Nanobody changes against a Cocleimonas toxin

The target was a toxin from Cocleimonas, possibly a single domain of it: MANREILLRPLAEKDLEAIYDYSYQEFGEKRAVEYIHNLNKAFIKIADNPNLGSQCNYVKSGLLSFHVISHIVFFRATKTQISIIRVLHKSMDYPRHF

The starting binder was a nanobody: QVQLQESGGGLVQAGGSLRLSCAASGNLSSFNTMGWYRQAPGKERELVAGILSDGIIRYADSVKGRFTISRDNAKNTVYLQMNSLKPEDTAVYYCAVGKSGPRFRVDAMDYWGQGTQVTVSS

Co-folded model of the target and the binder:
Amino acid sequence: MANREILLRPLAEKDLEAIYDYSYQEFGEKRAVEYIHNLNKAFIKIADNPNLGSQCNYVKSGLLSFHVISHIVFFRATKTQISIIRVLHKSMDYPRHF
Amino acid sequence: QVQLQESGGGLVQAGGSLRLSCAASGNLSSFNTMGWYRQAPGKERELVAGILSDGIIRYADSVKGRFTISRDNAKNTVYLQMNSLKPEDTAVYYCAVGKSGPRFRVDAMDYWGQGTQVTVSS
Repeated sequence: MANREILLRPLAEKDLEAIYDYSYQEFGEKRAVEYIHNLNKAFIKIADNPNLGSQCNYVKSGLLSFHVISHIVFFRATKTQISIIRVLHKSMDYPRHF
Repeated sequence: QVQLQESGGGLVQAGGSLRLSCAASGNLSSFNTMGWYRQAPGKERELVAGILSDGIIRYADSVKGRFTISRDNAKNTVYLQMNSLKPEDTAVYYCAVGKSGPRFRVDAMDYWGQGTQVTVSS
């Protein structure tokens, strides 16, 4: 059971909007809603256990990553919260987006 | 059809606290997003804090660390605890709900409450 607050940073919200809009256009509303739901479930999972994330110090010091389907969730964690920084497609050049 | 009722506004000294409540009624089964928005005189309505049914939260930068949003899904109620209030926080505060999706933007909200005035004196 997650005790950490899950905070969505502004750029991560824009990332999710873009993912939703793309999925909606290509696969319809049902698939887009399901994909966002799966990403949200991943946020809850890493809030429960941030150690599931891999360190991404080559991108930015203290940054963690977690793979979900075709995307990578980039986040930071404290004892009381996780912050979702970006949600980028696995094919992207990650340092370019930080 | 959804109805929203805000409460808890009022006049408070700078540095003080207020707790806003928004009770939602009606068929909320398709509405995942709830949030607090505010509008000061002569300004556009802006996001203060939003929360999804999953507990995922988005704060405006101007309130981060001072305000806390929470949600009681059983009561269909969203709360905004406002601490360390500043005169700049003076506004009408509105509750809103939106359909599923990752959007907290004002234009993505489907139903709005009537608003409750918050006035912070120096």

The site comprised a target strand and neighboring helices. In the binder's CDR2 loop, Ile57 paired its backbone with target Ile6 and Leu8, Ile56 lay against a largely hydrophobic patch, and Arg58 formed a salt bridge with target Glu13. In CDR3, Pro102 touched target Leu16, while Arg103 and Arg105 met acidic helix residues.

Numbering is sequential along each chain, not an antibody scheme, and every change refers to the binder. All structures and binding outcomes were computed, and none was measured.

1. Relative to the starting design, Arg103 to Ile was predicted to disfavor complex formation. Arginine had formed salt bridges with target Glu17 and Asp21, whereas isoleucine rested against Leu16, Glu17, Tyr20 and Ile36. The added packing apparently could not replace the charge, even though binder Arg105 took over the bridge to Asp21.

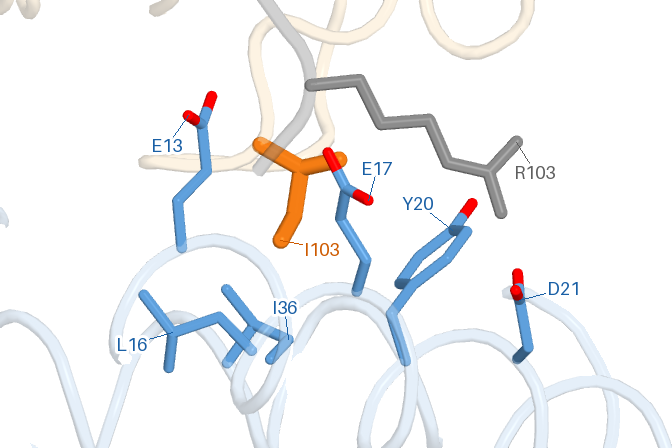
Arg103 to Ile is shown near target Glu17, Tyr20 and Asp21, with the old side chain gray, the new one orange and target residues blue. Here and below, any dashes link polar atoms that lie close in one sampled model; only those that persist from model to model count as bonds in the text.

2. For Pro102 to Leu, the computed verdict was beneficial. Proline had touched only target Leu16, while leucine also reached Ile36, Asn40 and Phe43, probably filling the hydrophobic patch more fully. Binder Arg103 gave up its bridge to target Asp21 and gained contact with Tyr20. This mutant became the current lead.

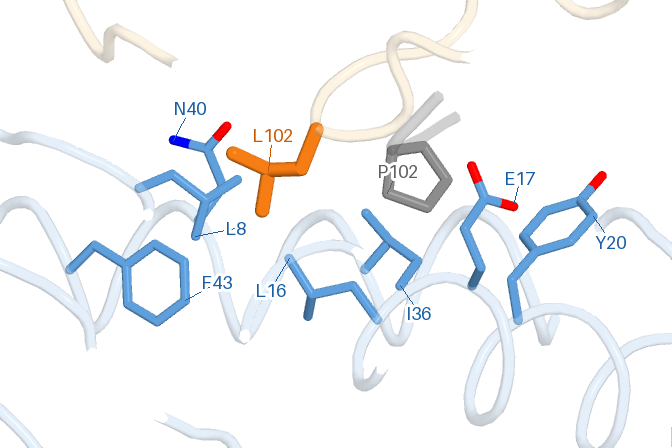
Pro102 to Leu is shown with target Leu16, Ile36, Asn40 and Phe43.

3. When Gly55 to Tyr, Tyr59 to Phe and Leu102 to Phe were introduced, the modelled complex was far weaker. Tyr55 only grazed the target, and Phe59 kept the contact with target Leu7. Phe102 traded target Asn40 and Phe43 for Glu17 and Tyr20, while binder Asp54 lost its hold on target Asn40 and Ile44. The ring at 102 may have fitted poorly, but it was not tested alone.

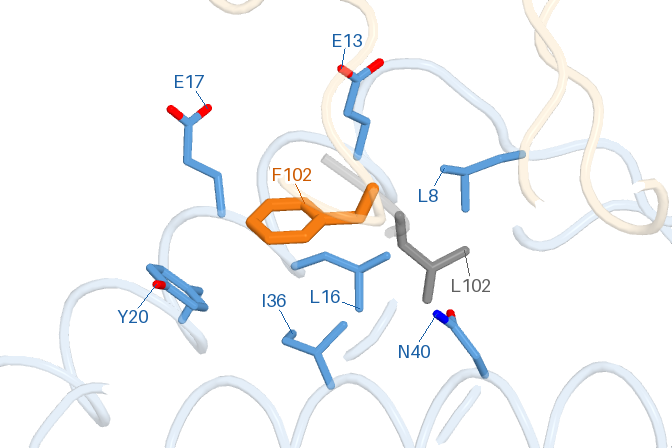
Leu102 to Phe is shown with target Leu16, Glu17, Tyr20 and Ile36.

4. Compared with the current lead, Ile57 to Arg, Leu102 to Pro and Arg103 to Pro were predicted to strongly disfavor binding. Arg57 gained a salt bridge with target Glu5, but position 102 left its hydrophobic patch and position 103 lost its bridge to target Glu17. Consecutive prolines may have distorted the loop, since binder Phe104 also lost its backbone hydrogen bond to target Glu13.

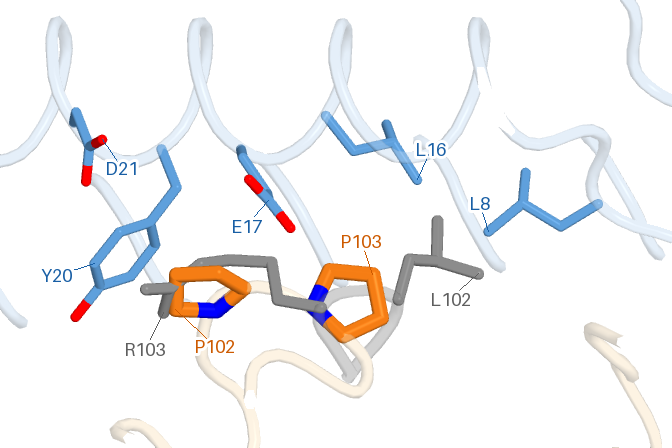
Leu102 to Pro and Arg103 to Pro are shown near target Leu16, Glu17 and Tyr20, with the old binder laid onto the new pose.

5. The Leu28 to Ile mutant was computed to be inconsequential. Neither side chain at this CDR1 position made lasting contact with the target, and the current lead stood.

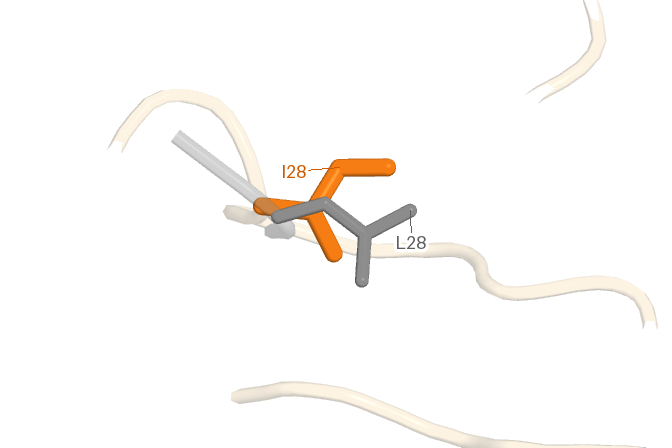
Leu28 to Ile is shown with no target residue close enough to draw.

6. With Arg58 to Ser, Leu102 to Glu and Arg103 to Lys, the predicted complex was much weaker. The mutant could not be placed reliably, so its contacts were unknown. Removing Arg58's bridge to target Glu13 and putting a negative charge on a hydrophobic patch beside acidic residues were both plausible costs.

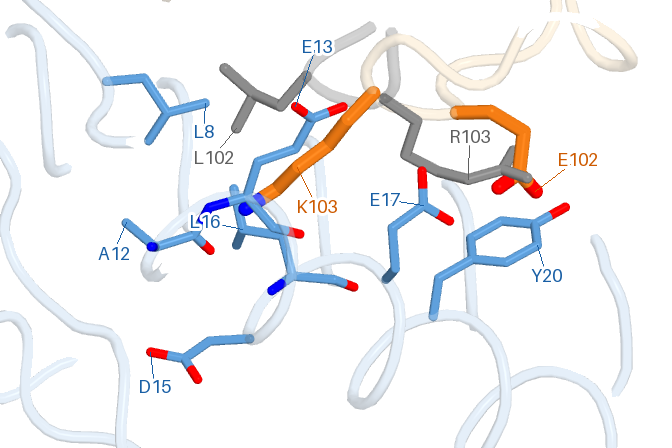
Leu102 to Glu and Arg103 to Lys are shown near target Glu13, Leu16 and Glu17, with the mutant laid onto the earlier design's pose.

7. Against the current lead, Asp54 to Arg was expected to disfavor complex formation strongly. Aspartate had hydrogen-bonded to target Asn40 and touched Ile44, whereas the arginine mutant had no dependable binding geometry. This spot in CDR2 may not have accommodated a long, positive side chain.

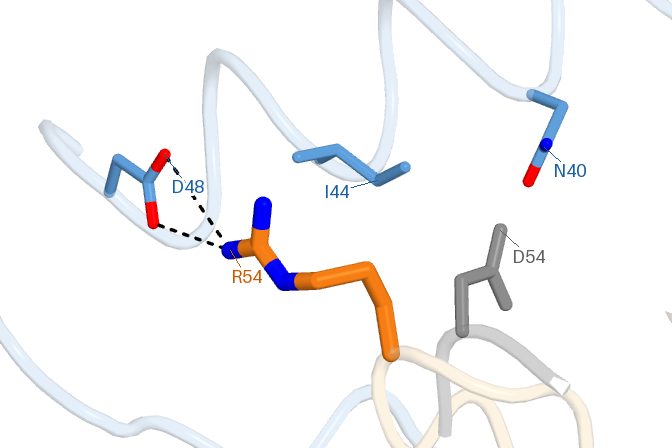
Asp54 to Arg is shown with target Asn40, Ile44 and Asp48.

8. For Leu28 to Ile, Ile57 to Leu and Arg105 to Ser, the predicted verdict was beneficial. Ile28 stayed clear of the target, and Leu57 kept the strand pairing but lost contact with target Leu7. Ser105 replaced a salt bridge to target Glu17 with a hydrogen bond, adding backbone hydrogen bonds to Glu13 and Glu17. Binder Leu102 also reached target Leu39, so CDR3 may have settled closer. All three changes entered the current lead.

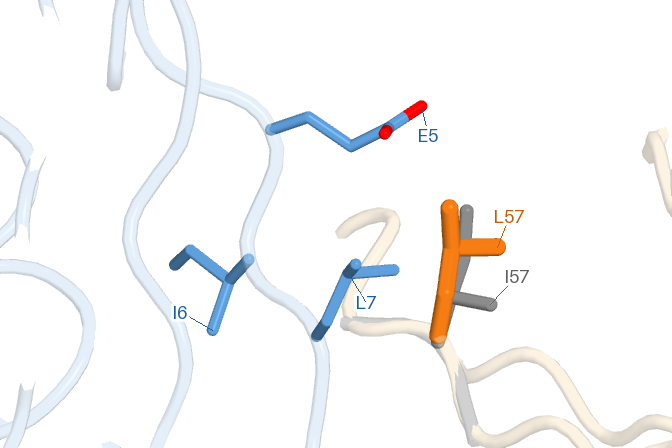
Ile57 to Leu is shown with target Glu5, Ile6 and Leu7.

9. When Ser53 to Tyr, Gly55 to Arg, Leu102 to Pro and Ser105 to Arg were introduced, the modelled complex was tighter. Positions 53 and 55 had made little contact before. Now Tyr53 lay against target Ile36 and Asn40, while Arg55 bridged to target Asp48, touched Ile6 and hydrogen-bonded to the Arg4 backbone. Pro102 covered less than leucine, meeting target Leu16, Tyr20 and Ile36, and Arg105 restored its bridge to target Glu17. The broader CDR2 contact plausibly outweighed the lost packing, and this mutant became the current lead.

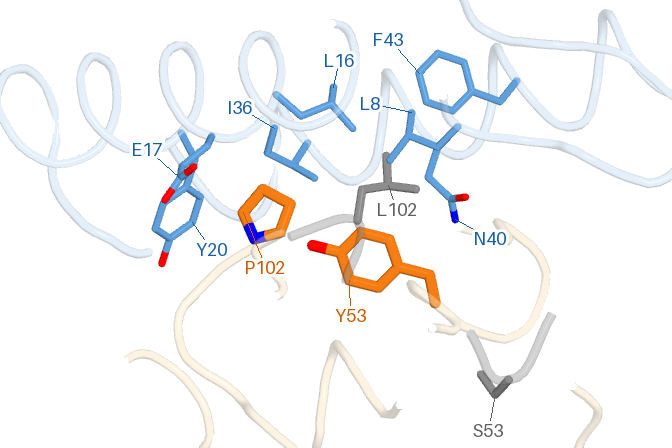
Leu102 to Pro and Ser53 to Tyr are shown with target Leu16, Tyr20, Ile36 and Asn40.

10. Relative to that lead, Ile56 to Leu, Leu57 to Asn and Arg103 to Lys were predicted to leave binding essentially unaffected. Leu56 kept the same hydrophobic partners, Asn57 preserved the strand pairing and hydrogen-bonded to target Glu5, and Lys103 bridged to target Asp21 but not Glu17. Binder Phe31 gained packing around target Tyr20. Gains and losses seemed to balance, and the changes were not kept.

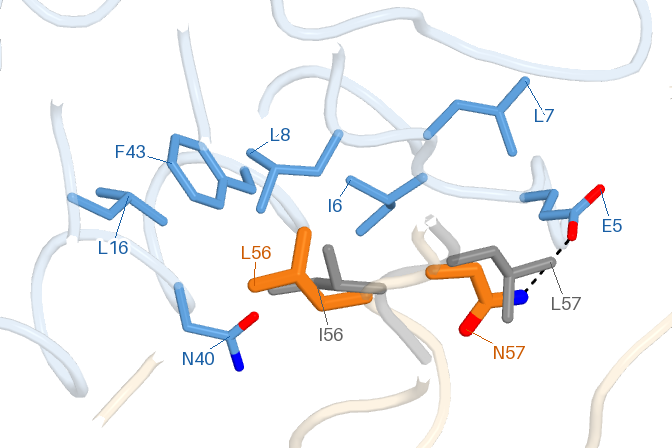
Ile56 to Leu and Leu57 to Asn are shown with target Glu5, Ile6, Leu8 and Phe43.

11. The mutant with Leu57 to Met, Pro102 to Tyr and Phe104 to Arg was computed to be strongly detrimental. Met57 kept the backbone pairing but lost packing against target Glu5 and Leu7. Tyr102 gained a hydrogen bond to target Asn40, and Arg104 a salt bridge to target Glu13. These gains may have displaced neighbors, as binder Tyr53 left target Ile36 and binder Arg103 lost its bridge to target Glu17.

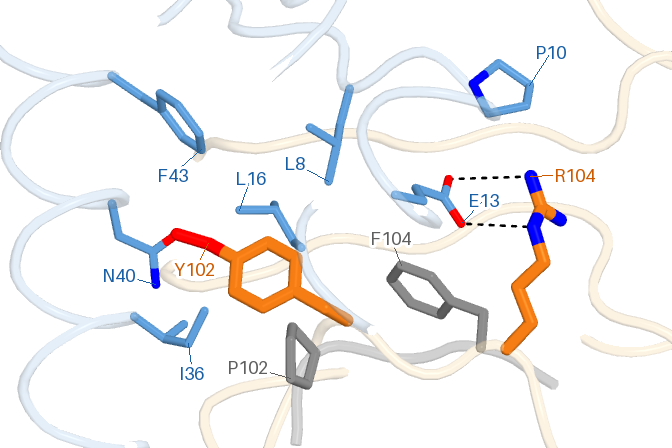
Pro102 to Tyr and Phe104 to Arg are shown with target Glu13, Leu16, Ile36 and Asn40.

12. With Arg55 to Gln, Leu57 to Ile, Arg58 to Gln and Pro102 to Asn, the predicted complex was far weaker. The strand pairing survived, but the neutral glutamines gave up the salt bridges to target Asp48 and Glu13. Asn102 only brushed target Ile36 and Asn40, and binder Tyr53 lost both of those partners. Lost charge pairing and poorer packing probably both contributed.

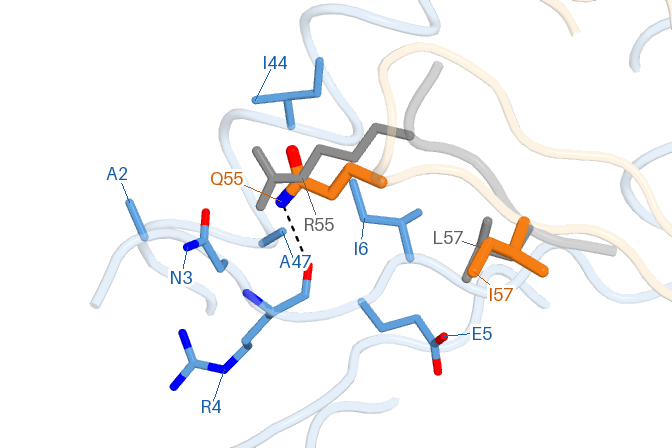
Arg55 to Gln and Leu57 to Ile are shown with target Arg4, Glu5 and Ile6.

13. Compared with the current lead, Leu52 to Ile, Ile56 to Met, Gly101 to Gln and Arg103 to Thr left predicted binding about the same. Position 52 remained peripheral, and Met56 still met target Leu8 and Phe43. Thr103 lost the bridges to target Glu17 and Asp21, but Gln101 hydrogen-bonded to both, perhaps compensating. The current lead was retained.

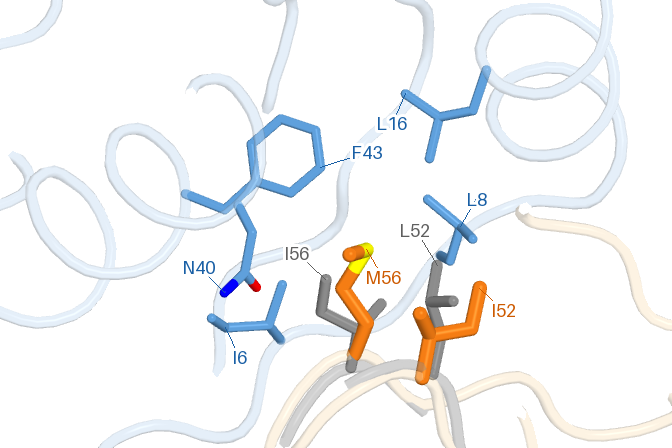
Ile56 to Met and Leu52 to Ile are shown with target Leu8, Leu16 and Phe43.

14. For Tyr53 to Arg, Arg55 to Gly and Asp107 to Gly, the computed verdict was detrimental. Position 107 had no stable target contact either way. Position 53 lost its packing against target Ile36 and Asn40, and position 55 lost target Arg4, Ile6 and Asp48. A new bridge from binder Asp61 to target Arg9 apparently did not make up for this.

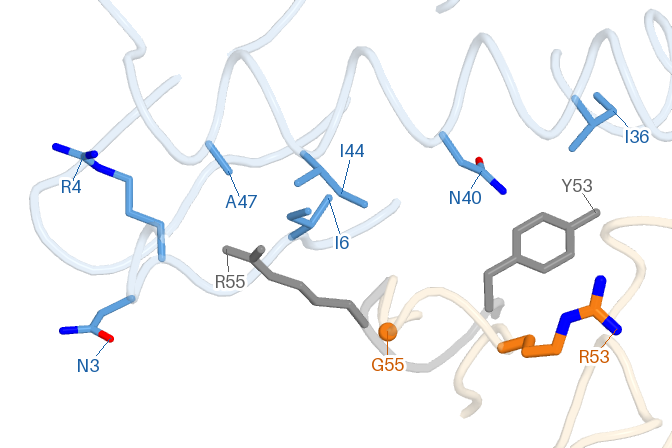
Arg55 to Gly and Tyr53 to Arg are shown with target Arg4, Ile6, Ile36 and Asn40.

15. When Ile28 to Leu, Thr33 to Val and Arg55 to Gly were introduced, the modelled complex was weaker. Neither CDR1 position engaged the target before or after. Gly55 merely skimmed target Ile6, without the Asp48 bridge or the Arg4 hydrogen bond, making the loss of arginine the likeliest cause.

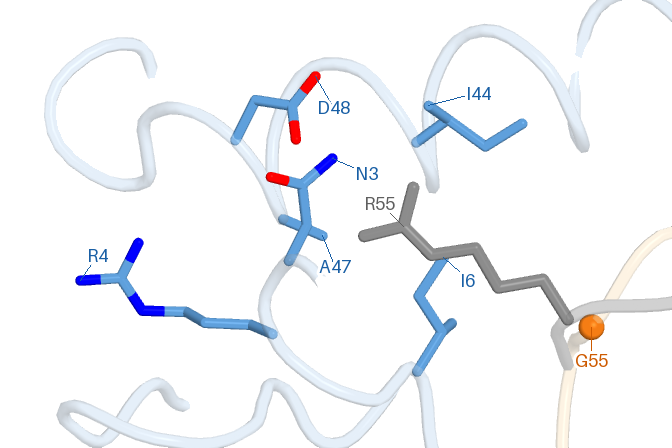
Arg55 to Gly is shown with target Arg4, Ile6 and Asp48.

16. Relative to the current lead, Ile56 to Tyr, Leu57 to Ile, Gly101 to Phe and Pro102 to Glu were predicted to strongly disfavor complex formation. No trustworthy arrangement emerged, so contacts could not explain the result. The rings may have crowded the interface, and glutamate may have been ill suited to proline's place against target Leu16, Tyr20 and Ile36.

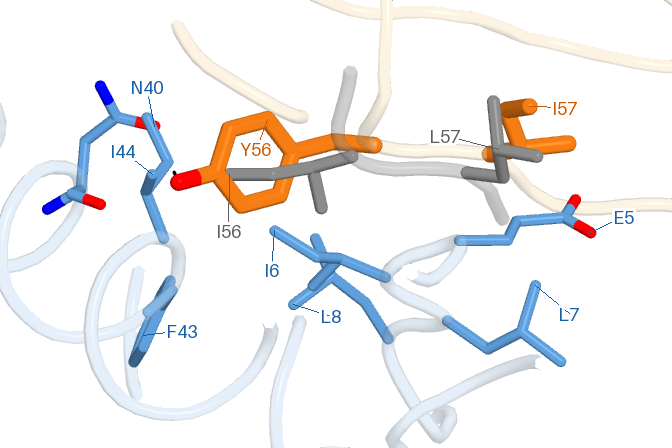
Ile56 to Tyr and Leu57 to Ile are shown with target Ile6, Leu7, Leu8 and Phe43.

The best design overall was mutant 9: QVQLQESGGGLVQAGGSLRLSCAASGNISSFNTMGWYRQAPGKERELVAGILYDRILRYADSVKGRFTISRDNAKNTVYLQMNSLKPEDTAVYYCAVGKSGPRFRVDAMDYWGQGTQVTVSS

It carried Leu28 to Ile, Ser53 to Tyr, Gly55 to Arg and Ile57 to Leu, with positions 102 and 105 back at their starting residues. Its predicted binding was far better than the start's, and its interface was modelled with confidence.

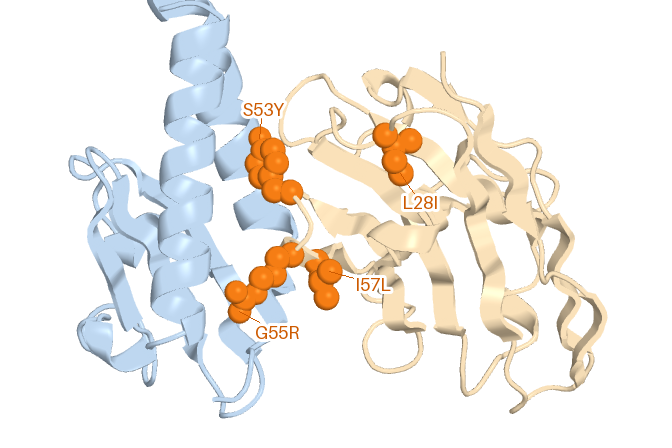
The final complex is shown with the target pale blue, the binder pale orange and the side chains that differ from the start as orange spheres.

Against this target, the predictions favored a CDR2 that paired its backbone with the target strand at binder position 57 and offered an aliphatic side chain at 56. Around that core, they favored arginines at 55 and 58 facing target Asp48 and Glu13, and tyrosine at 53 against target Ile36 and Asn40, although this evidence came from combined changes.

In CDR3, they favored a nonaromatic, hydrophobic residue at 102, where leucine beat proline as a single change even though the best design carried proline. Target Glu17 and Asp21 were best met by positive charges or hydrogen-bond donors around binder positions 103 and 105. The predictions argued against arginine at 54, isoleucine at 103 and a return to glycine at 55. Aromatic, acidic or polar residues at 102 appeared only in mutants predicted to bind far worse, though always alongside other changes.